# Side-chain preferences of a minibinder against bacterial tRNA-specific adenosine deaminase

The target was a bacterial tRNA-specific adenosine deaminase, an enzyme that converts adenosine to inosine in the anticodon of tRNA. The site centered on its lysine-rich amino-terminal helix, together with a neighboring strand, nearby loops and a helix near the carboxyl terminus. All structures and outcomes described here were predicted by computation, and none was measured in an experiment.

Target sequence: MKNDKYFMQIALKEAKKAQSQGEVPVGCIIVSGCGDILSRGYNLIEKRFDSTAHAELIAIRKLSKKIKSWRLDGTALYTTLQPCLMCMGAILNSRIAKLVYGAEDPTLQGTENLYKLQTIYPAACKLEIINNILRDDCSRILKSFFHTIRKKDVTS

Starting sequence of the 65-residue binder: RYGRVVTDEDQDAFDAAYDAFFEFAEETYGEDISFEEYDRLFDSKEFLDAFKEKYPETYEKFLKR

Co-folded model of the target and the binder:
């Protein structure tokens, strides 16, 4: 049976790809209503010199190009880290039906920012949000990455 | 310090290599392995040697350290 943990594990594999290239390890997949994986993305900020090259935007752009539509109705987006405000806007504009994320980003103040988005974006009230899926695994890859970066800075 | 030029085709090849690595791990140890175990396998000489035997070009280009 394919459940939210199954899909988040796949997003984590994408995050590993980002980690191996020196990127903050965030991975993302977009899944159809019937459980097919429609696209994948991982952070490429450093590789592309692009502050917007987040896993979520990469996955959204890939899928939209593939199906030749900006509408991603009925899909679920799985990402290993709570989306930032930019990516939340992209998710809402794309009409994605469900957002599932693993680790919380302490800098984003949790659901309080979602409620503010809902007053600006009526579509945000229709977005199903599920958090803390494989939270420990998603947090651990981020902690491991930043621990490695700190050691390089000290020993370099 | 300067990075190599990275094209969409380079990223596709890199993605395929890592997908093959994950798939080989699942064939060897089963699909229930934890993400921590996948992570460990990137540093396992025994596993990397087995992967290299099956996928020598992929190993040399993307996984050789």
């Amino acid at each position: 049976m394919k459940n939210d943990k199954y899909f988040m594990q796949i997003a984590l594999k994408e995050a590993k790809k980002a980690q191996s290239q020196g990127e903050v390890p965030v991975g993302c997949i977009i899944v159809s209503g019937c459980g097919d994986i429609l696209s994948r993305g991982y952070n490429l900020i450093e590789k592309r010199f692009d502050s917007t090259a987040h896993a979520e935007l990469i996955a959204i752009r890939k899928l939209s190009k593939k199906i030749k539509s900006w509408r991603l109705d009925g899909t679920a987006l799985y990402t290993t880290l709570q989306p930032c405000l930019m990516c939340m806007g992209a998710i809402l504009n794309s009409r994605i039906a469900k957002l599932v994320y693993g680790a919380e980003d302490p800098t984003l103040q949790g659901t309080e920012n979602l409620y503010k988005l809902q007053t600006i974006y009526p579509a945000a009230c229709k977005l199903e949000i599920i958090n803390n899926i494989l939270r420990d695994d998603c947090s651990r890859i981020l902690k491991s990455f930043f621990h490695t970066i700190r050691k390089k800075d000290v020993t370099s | 310090r300067y990075g190599r030029v990275v094209t969409d085709e380079d990223q596709d090849a890199f993605d395929a290599a890592y997908d093959a690595f994950f798939e080989f791990a699942e064939e060897t140890y089963g699909e229930d392995i934890s993400f921590e175990e996948y992570d460990r396998l990137f540093d396992s000489k025994e596993f990397l040697d087995a992967f290299k035997e099956k996928y020598p070009e992929t190993y040399e280009k993307f996984l050789k350290r």

Each design was made from the baseline, the best design up to that point, and compared with it. Mutations always refer to the binder.

## Helix 1 and the loop beyond it

The first design carried Asp15Gln in helix 1, where the aspartate lay against target Tyr42 and hydrogen-bonded to it. The calculation disfavored the change. Glutamine still touched Tyr42, but its hydrogen bond went to target Glu14, suggesting that the longer side chain was poorly placed to bond with the tyrosine.

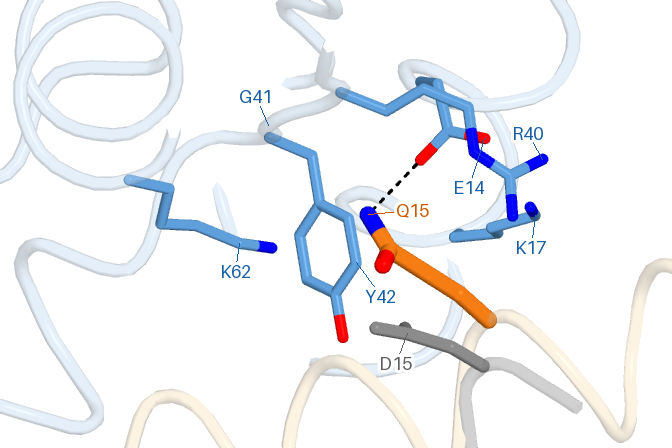
Asp15Gln near target Glu14, Lys17 and Tyr42, with the old side chain gray, the new one orange and target residues blue, as in all close-ups. The close-ups each come from a single predicted structure, whose polar contacts are dashed; the text counts only contacts that most of the models share.

Glu31Pro altered the loop between helices 1 and 2, at a position with no lasting contact with the target. This design was favored and became the baseline. Proline made no steady contact either, although binder Val5 now reached target Phe49. Proline may have stiffened the loop, but the contacts offered no clear explanation.

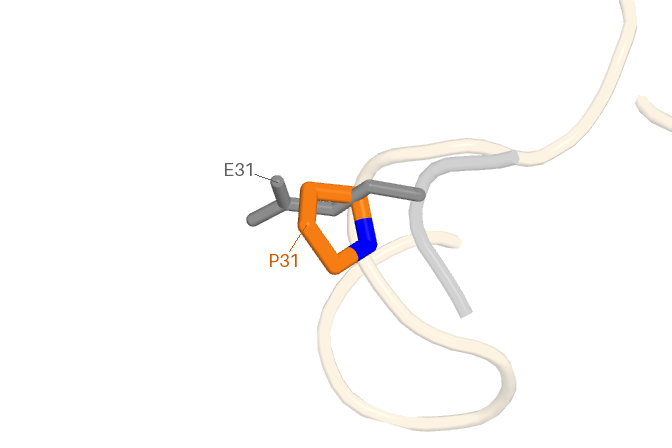
Glu31Pro, with no target residue near enough to draw.

## Helix 2 and the amino-terminal loop

In Arg4Ile + Phe35Leu, the arginine had only grazed target Lys47 and Phe49, whereas the phenylalanine, in helix 2, had rested on target Leu12, Lys16 and Ile141. The pair was strongly disfavored, and no reliable complex was predicted. Leucine may have underfilled that nonpolar patch, though its effect could not be separated from that of Ile4.

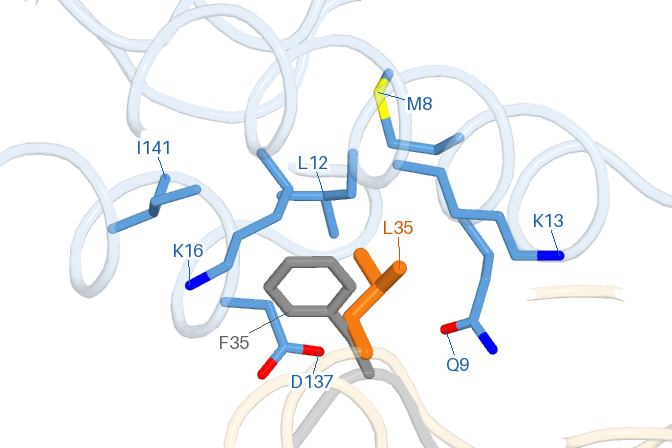
Phe35Leu, overlaid on the baseline complex, among target Leu12, Lys16 and Ile141.

Phe35Met changed the same ring on its own, and the calculation disfavored it. Methionine kept the contact with target Leu12 but not those with Lys16 and Ile141. A flexible chain apparently could not span the patch as the flat ring had.

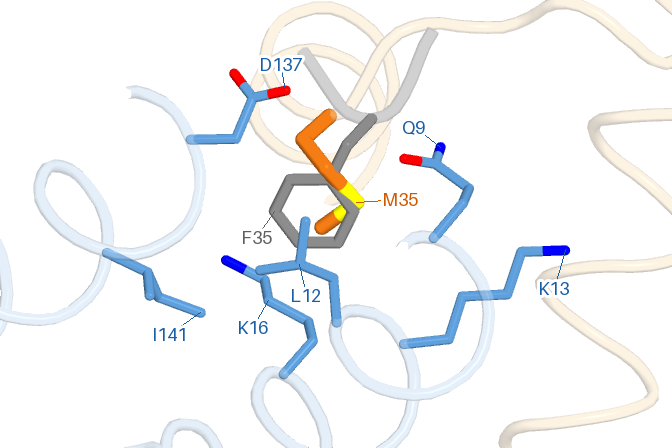
Phe35Met beside target Leu12, Lys16 and Ile141.

Phe35Trp + Asp39Tyr enlarged that ring and replaced an aspartate that formed a salt bridge with target Lys16. This combination was disfavored. Tryptophan touched target Leu12, Lys13, Lys16 and Asp137 but missed Ile141, while tyrosine leaned on Lys16 and hydrogen-bonded to target Gln19. The new contacts seemingly did not make up for those lost, and either mutation could have been responsible.

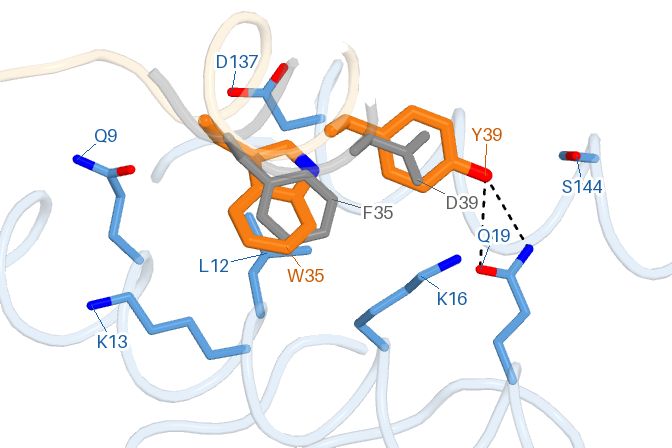
Phe35Trp + Asp39Tyr with target Leu12, Lys13, Lys16, Gln19 and Asp137.

Arg4Glu + Glu57Asp reversed the charge of the loop residue that brushed target Lys47 and Phe49, and shortened a helix 4 residue that had no steady contact. The calculation favored the baseline over this design. Neither new residue engaged the target, but binder Val5 left Phe49 and binder Asp8 lost a salt bridge to target Arg48. The amino-terminal segment may therefore have shifted.

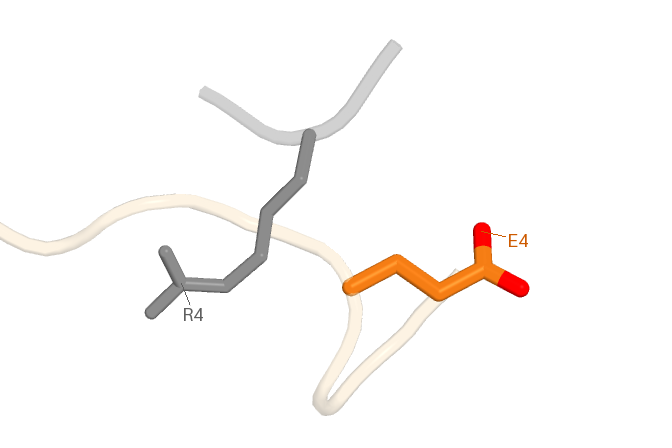
Arg4Glu, with the earlier binder superposed on the new complex and no target residue in drawing range.

## The target-facing sides of helices 1 and 2

Gln11Glu introduced a charge in helix 1, where glutamine lay against target Tyr42 and Leu44 and hydrogen-bonded to target Arg48. It was disfavored. Glutamate formed a salt bridge with Arg48 but gave up Tyr42 and Leu44, and binder Asp8 lost its own bridge to that arginine. The charge probably drew the side chain away from a surface better suited to a neutral amide.

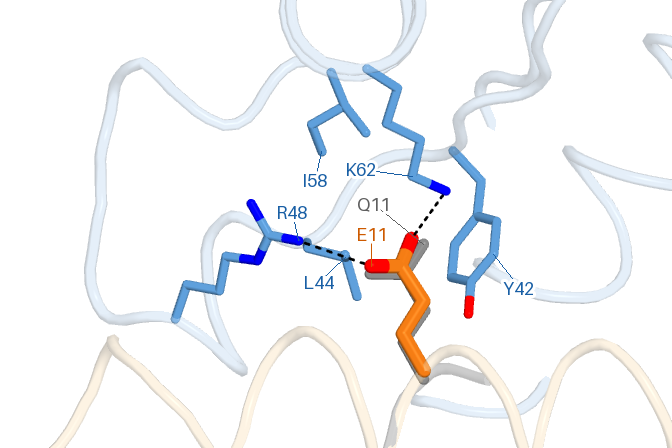
Gln11Glu near target Tyr42, Leu44 and Arg48.

Phe42Met replaced a helix 2 ring that covered target Lys16. The calculation strongly disfavored it and could not place the binder with confidence. Lysine has a long hydrocarbon stem, which a ring may cover better than methionine does; the ring may also have supported the binder's own fold.

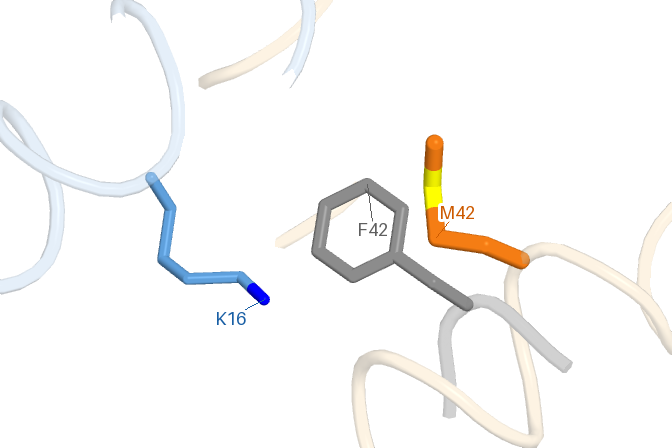
Phe42Met next to target Lys16.

Tyr18Leu concerned a helix 1 residue that touched target Lys17 and Ser20 and hydrogen-bonded to the serine. This design was heavily disfavored, with no dependable binding arrangement. Leucine has neither the aromatic face nor the hydroxyl, and either could have mattered.

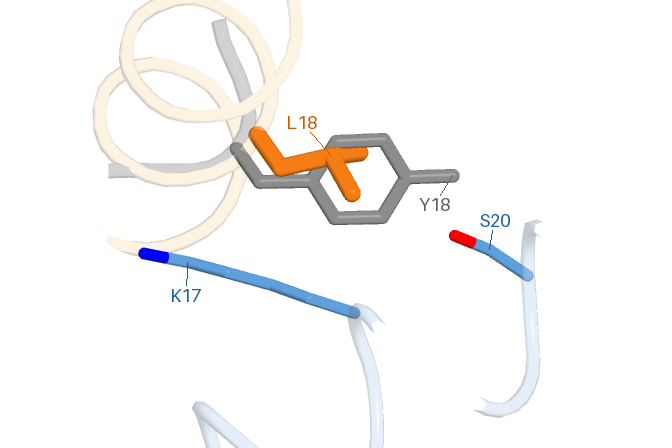
Tyr18Leu beside target Lys17 and Ser20.

Asp15Glu + Phe35Tyr came next. In this baseline, Asp15 bonded to target Tyr42 and paired with Lys17 near the like-charged Glu14, while Phe35 sat on target Leu12, Lys16 and Ile141. Although chemically conservative, the pair was strongly disfavored, and the predicted interface became uncertain. A longer acid or a hydroxyl on the nonpolar patch might each have disturbed the fit.

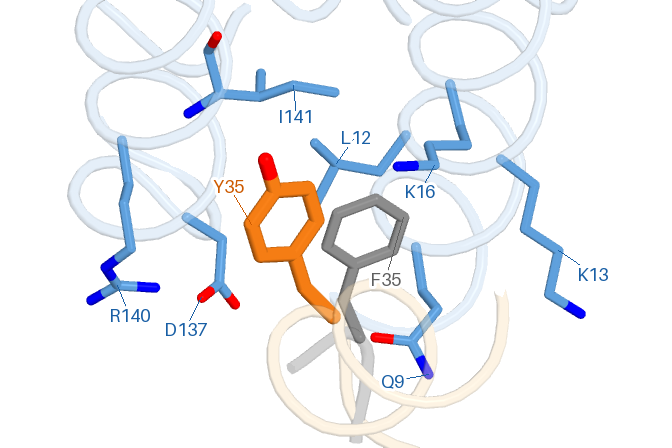
Phe35Tyr, overlaid on the baseline complex, with target Leu12, Lys16 and Ile141.

Asp15Gln + Tyr38Phe changed the same aspartate and removed the hydroxyl from a helix 2 tyrosine that touched and hydrogen-bonded to target Lys13. The calculation disfavored this by a wide margin, returning no trustworthy complex. Asp15Gln alone had been a setback on the starting design, so the loss could not be assigned simply to Phe38.

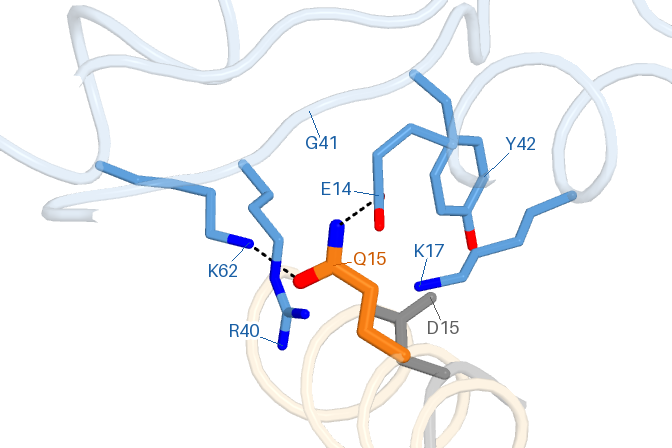
Asp15Gln near target Glu14, Lys17 and Tyr42.

Asp15Trp + Phe42Tyr put a bulky ring in place of the aspartate bonded to target Tyr42, and added a hydroxyl to the binder ring over target Lys16. The design was sharply disfavored and its placement was unresolved. Crowding by tryptophan was plausible, but the two mutations were not tested separately.

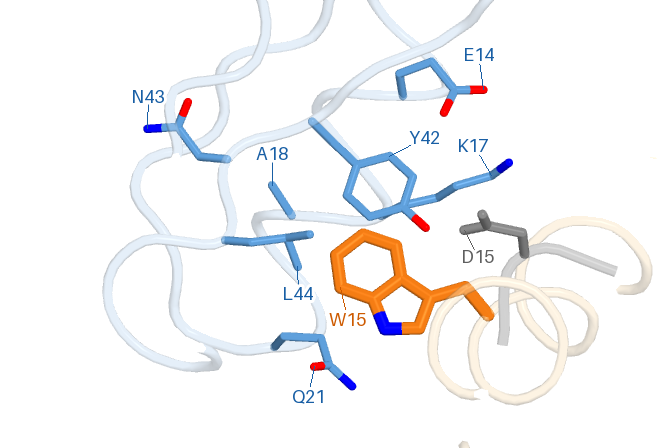
Asp15Trp among target Glu14, Lys17, Gln21 and Tyr42.

Phe14Asp exchanged a helix 1 ring, seated on target Lys17 and Gln21, for a short acid. The calculation strongly disfavored the exchange. Aspartate only skimmed target Gln21 and Tyr42, and neighboring binder Asp15 lost its hold on Tyr42. The ring probably both covered the lysine stem and positioned its neighbor, which a complementary charge could not do.

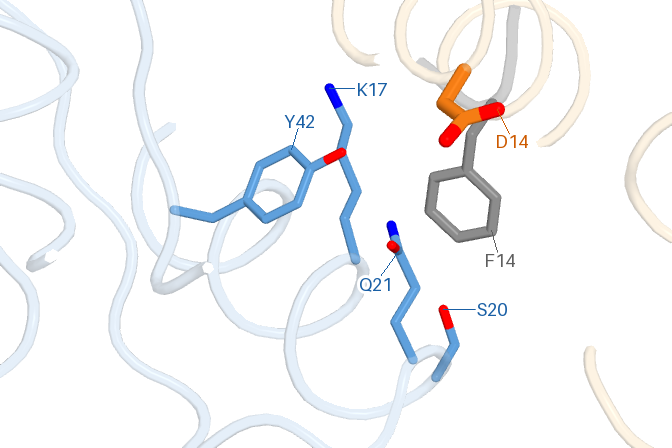
Phe14Asp with target Lys17, Gln21 and Tyr42.

## Helix 1 and the contacts around target Lys13

Asp8Glu + Glu23Ala lengthened the acid that paired with target Arg48 and trimmed another helix 1 acid that had no steady partner. The calculation favored this pair, and both mutations were carried forward. Neither new residue held a target contact, so the Arg48 bridge was evidently dispensable, while binder Gln11 gained a hydrogen bond to target Gln21. Both replacements tend to stabilize helices, which may have helped, but neither could be credited alone.

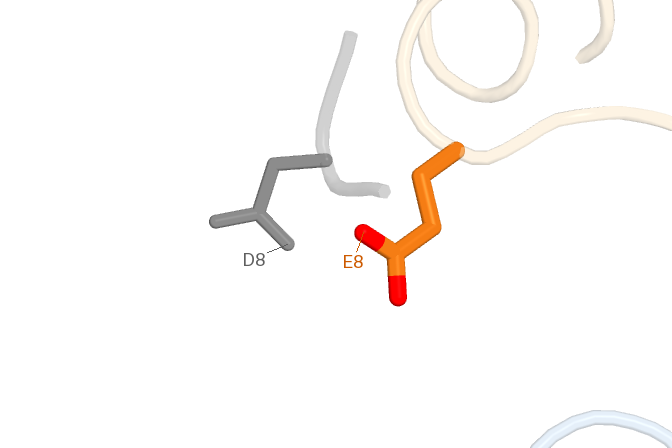
Asp8Glu, with the earlier binder superposed on the new complex and no target residue close enough to show.

Gln11Glu was then tried on this baseline, in which the glutamine hydrogen-bonded to target Gln21 and Tyr42. It was again disfavored. Glutamate traded those bonds for a salt bridge with target Arg48, and further bridges from binder Asp15 to target Lys17 and from binder Asp19 to target Arg40 did not compensate. As before, the amide's contact with Tyr42 appeared more useful than the added charge.

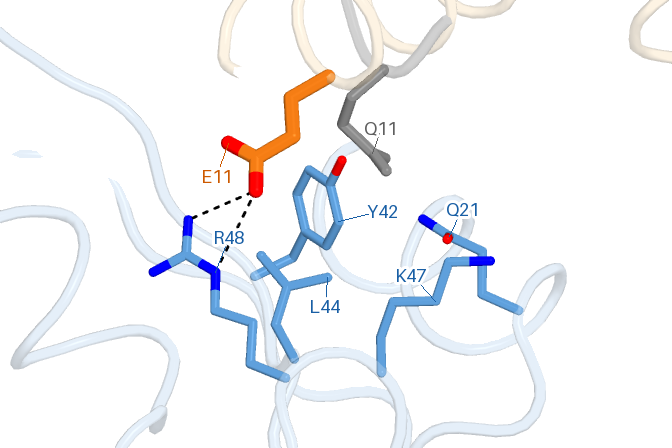
Gln11Glu near target Gln21, Tyr42 and Arg48.

Tyr38Leu replaced the helix 2 tyrosine that lay along target Lys13 and hydrogen-bonded to it. This mutation was favored by the calculation and joined the baseline. Leucine made only glancing contact with target Gln9 and Lys13, and binder Glu36 came near the like-charged target Asp137. These contacts did not explain the gain, though a smaller side chain may have let helix 2 settle more comfortably.

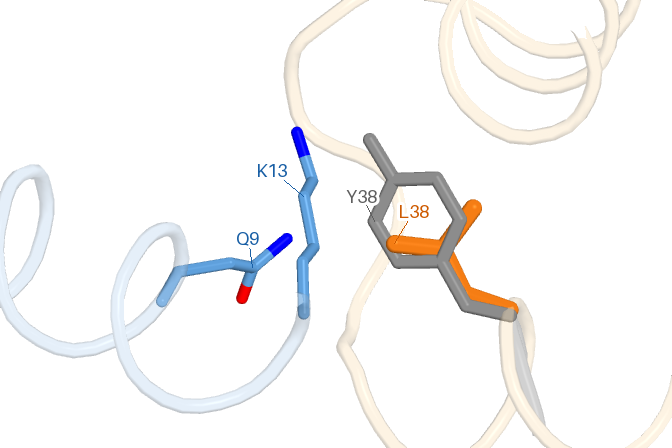
Tyr38Leu beside target Gln9 and Lys13.

Phe22Tyr + Phe35Met involved two rings. Phe22, in helix 1, lay on target Lys13 and Lys16; Phe35 contacted target Leu12, Lys16, Asp137 and Ile141, with its backbone bonded to Gln9. The design was strongly disfavored, and no convincing complex emerged. Methionine had already fared poorly at position 35, and the tyrosine may have added to the loss.

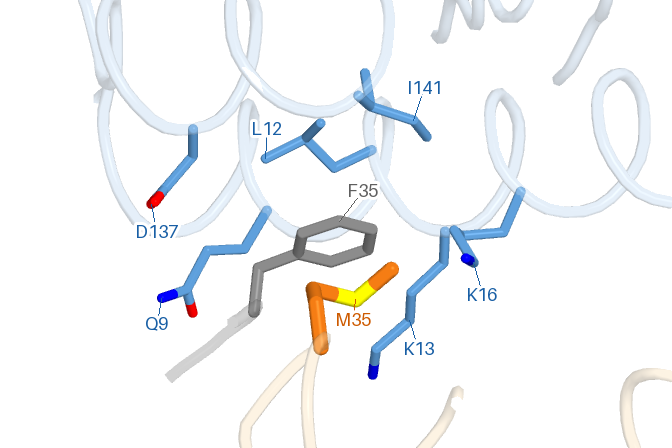
Phe35Met among target Gln9, Leu12, Lys16, Asp137 and Ile141.

Val6Ile + Glu26Asn enlarged a loop residue that brushed target Gln21 and neutralized the helix 1 partner in a salt bridge with target Lys13. The calculation disfavored the pair. Isoleucine remained marginal, near target Gln21 and Lys47, asparagine scarcely reached Lys13, and the binder Phe35 backbone lost its bond to target Gln9. The missing salt bridge was a plausible cause, although it was not isolated.

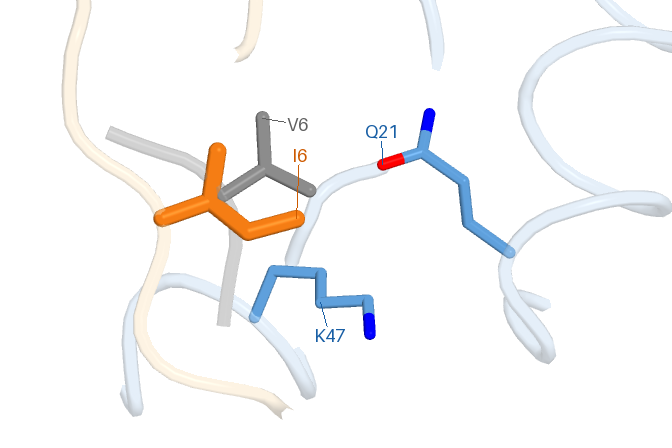
Val6Ile near target Gln21 and Lys47.

Asp15Met made the residue that touched and hydrogen-bonded to target Tyr42 nonpolar. It was strongly disfavored. Methionine spread over target Lys17, Gln21 and Tyr42 without the hydrogen bond, and binder Phe14 lost contact with Lys17. Consistent with the other substitutions here, the position seemed to suit a short polar side chain that left room for Phe14.

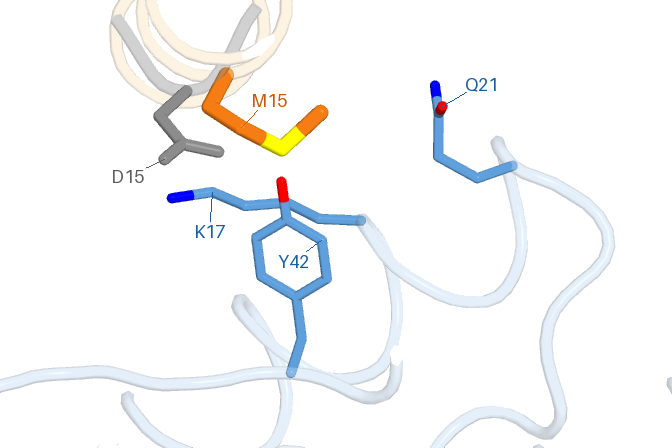
Asp15Met with target Lys17, Gln21 and Tyr42.

## The interface as a whole

The best design combined Asp8Glu + Glu23Ala + Glu31Pro + Tyr38Leu. The calculation strongly favored it over the starting design and predicted its interface with confidence.

Final sequence: RYGRVVTEEDQDAFDAAYDAFFAFAEETYGPDISFEELDRLFDSKEFLDAFKEKYPETYEKFLKR

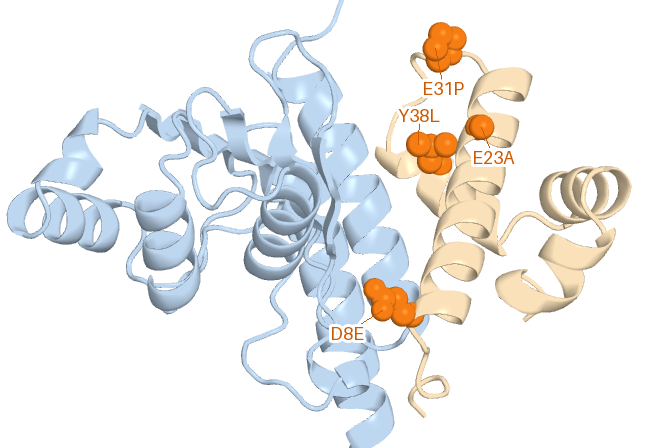
The final complex, with the target pale blue, the binder pale orange and side chains that differ from the start as orange spheres.

The predictions favored a binder that covered the target's lysine-rich helix with aromatic side chains: Phe14 on target Lys17 and Gln21, Tyr18 on Lys17 and Ser20, Phe42 on Lys16, and Phe35 across Leu12, Lys16 and Ile141. Binder Phe22, on Lys13 and Lys16, belonged to this group but was never varied alone. At target Tyr42, the preferred partners were a neutral amide at binder position 11 and a short acid at position 15. Binder Asp19, Glu26, Glu36 and Asp39 formed salt bridges with target Lys17, Lys13, Arg140 and Lys16, respectively, though their individual worth was not established.

The predictions argued against non-aromatic replacements at binder positions 14, 18, 35 and 42, longer side chains at 15, and a negative charge at 11. They favored changes where the new side chain had little or no target contact: proline at 31, leucine at 38, and glutamate at 8 together with alanine at 23.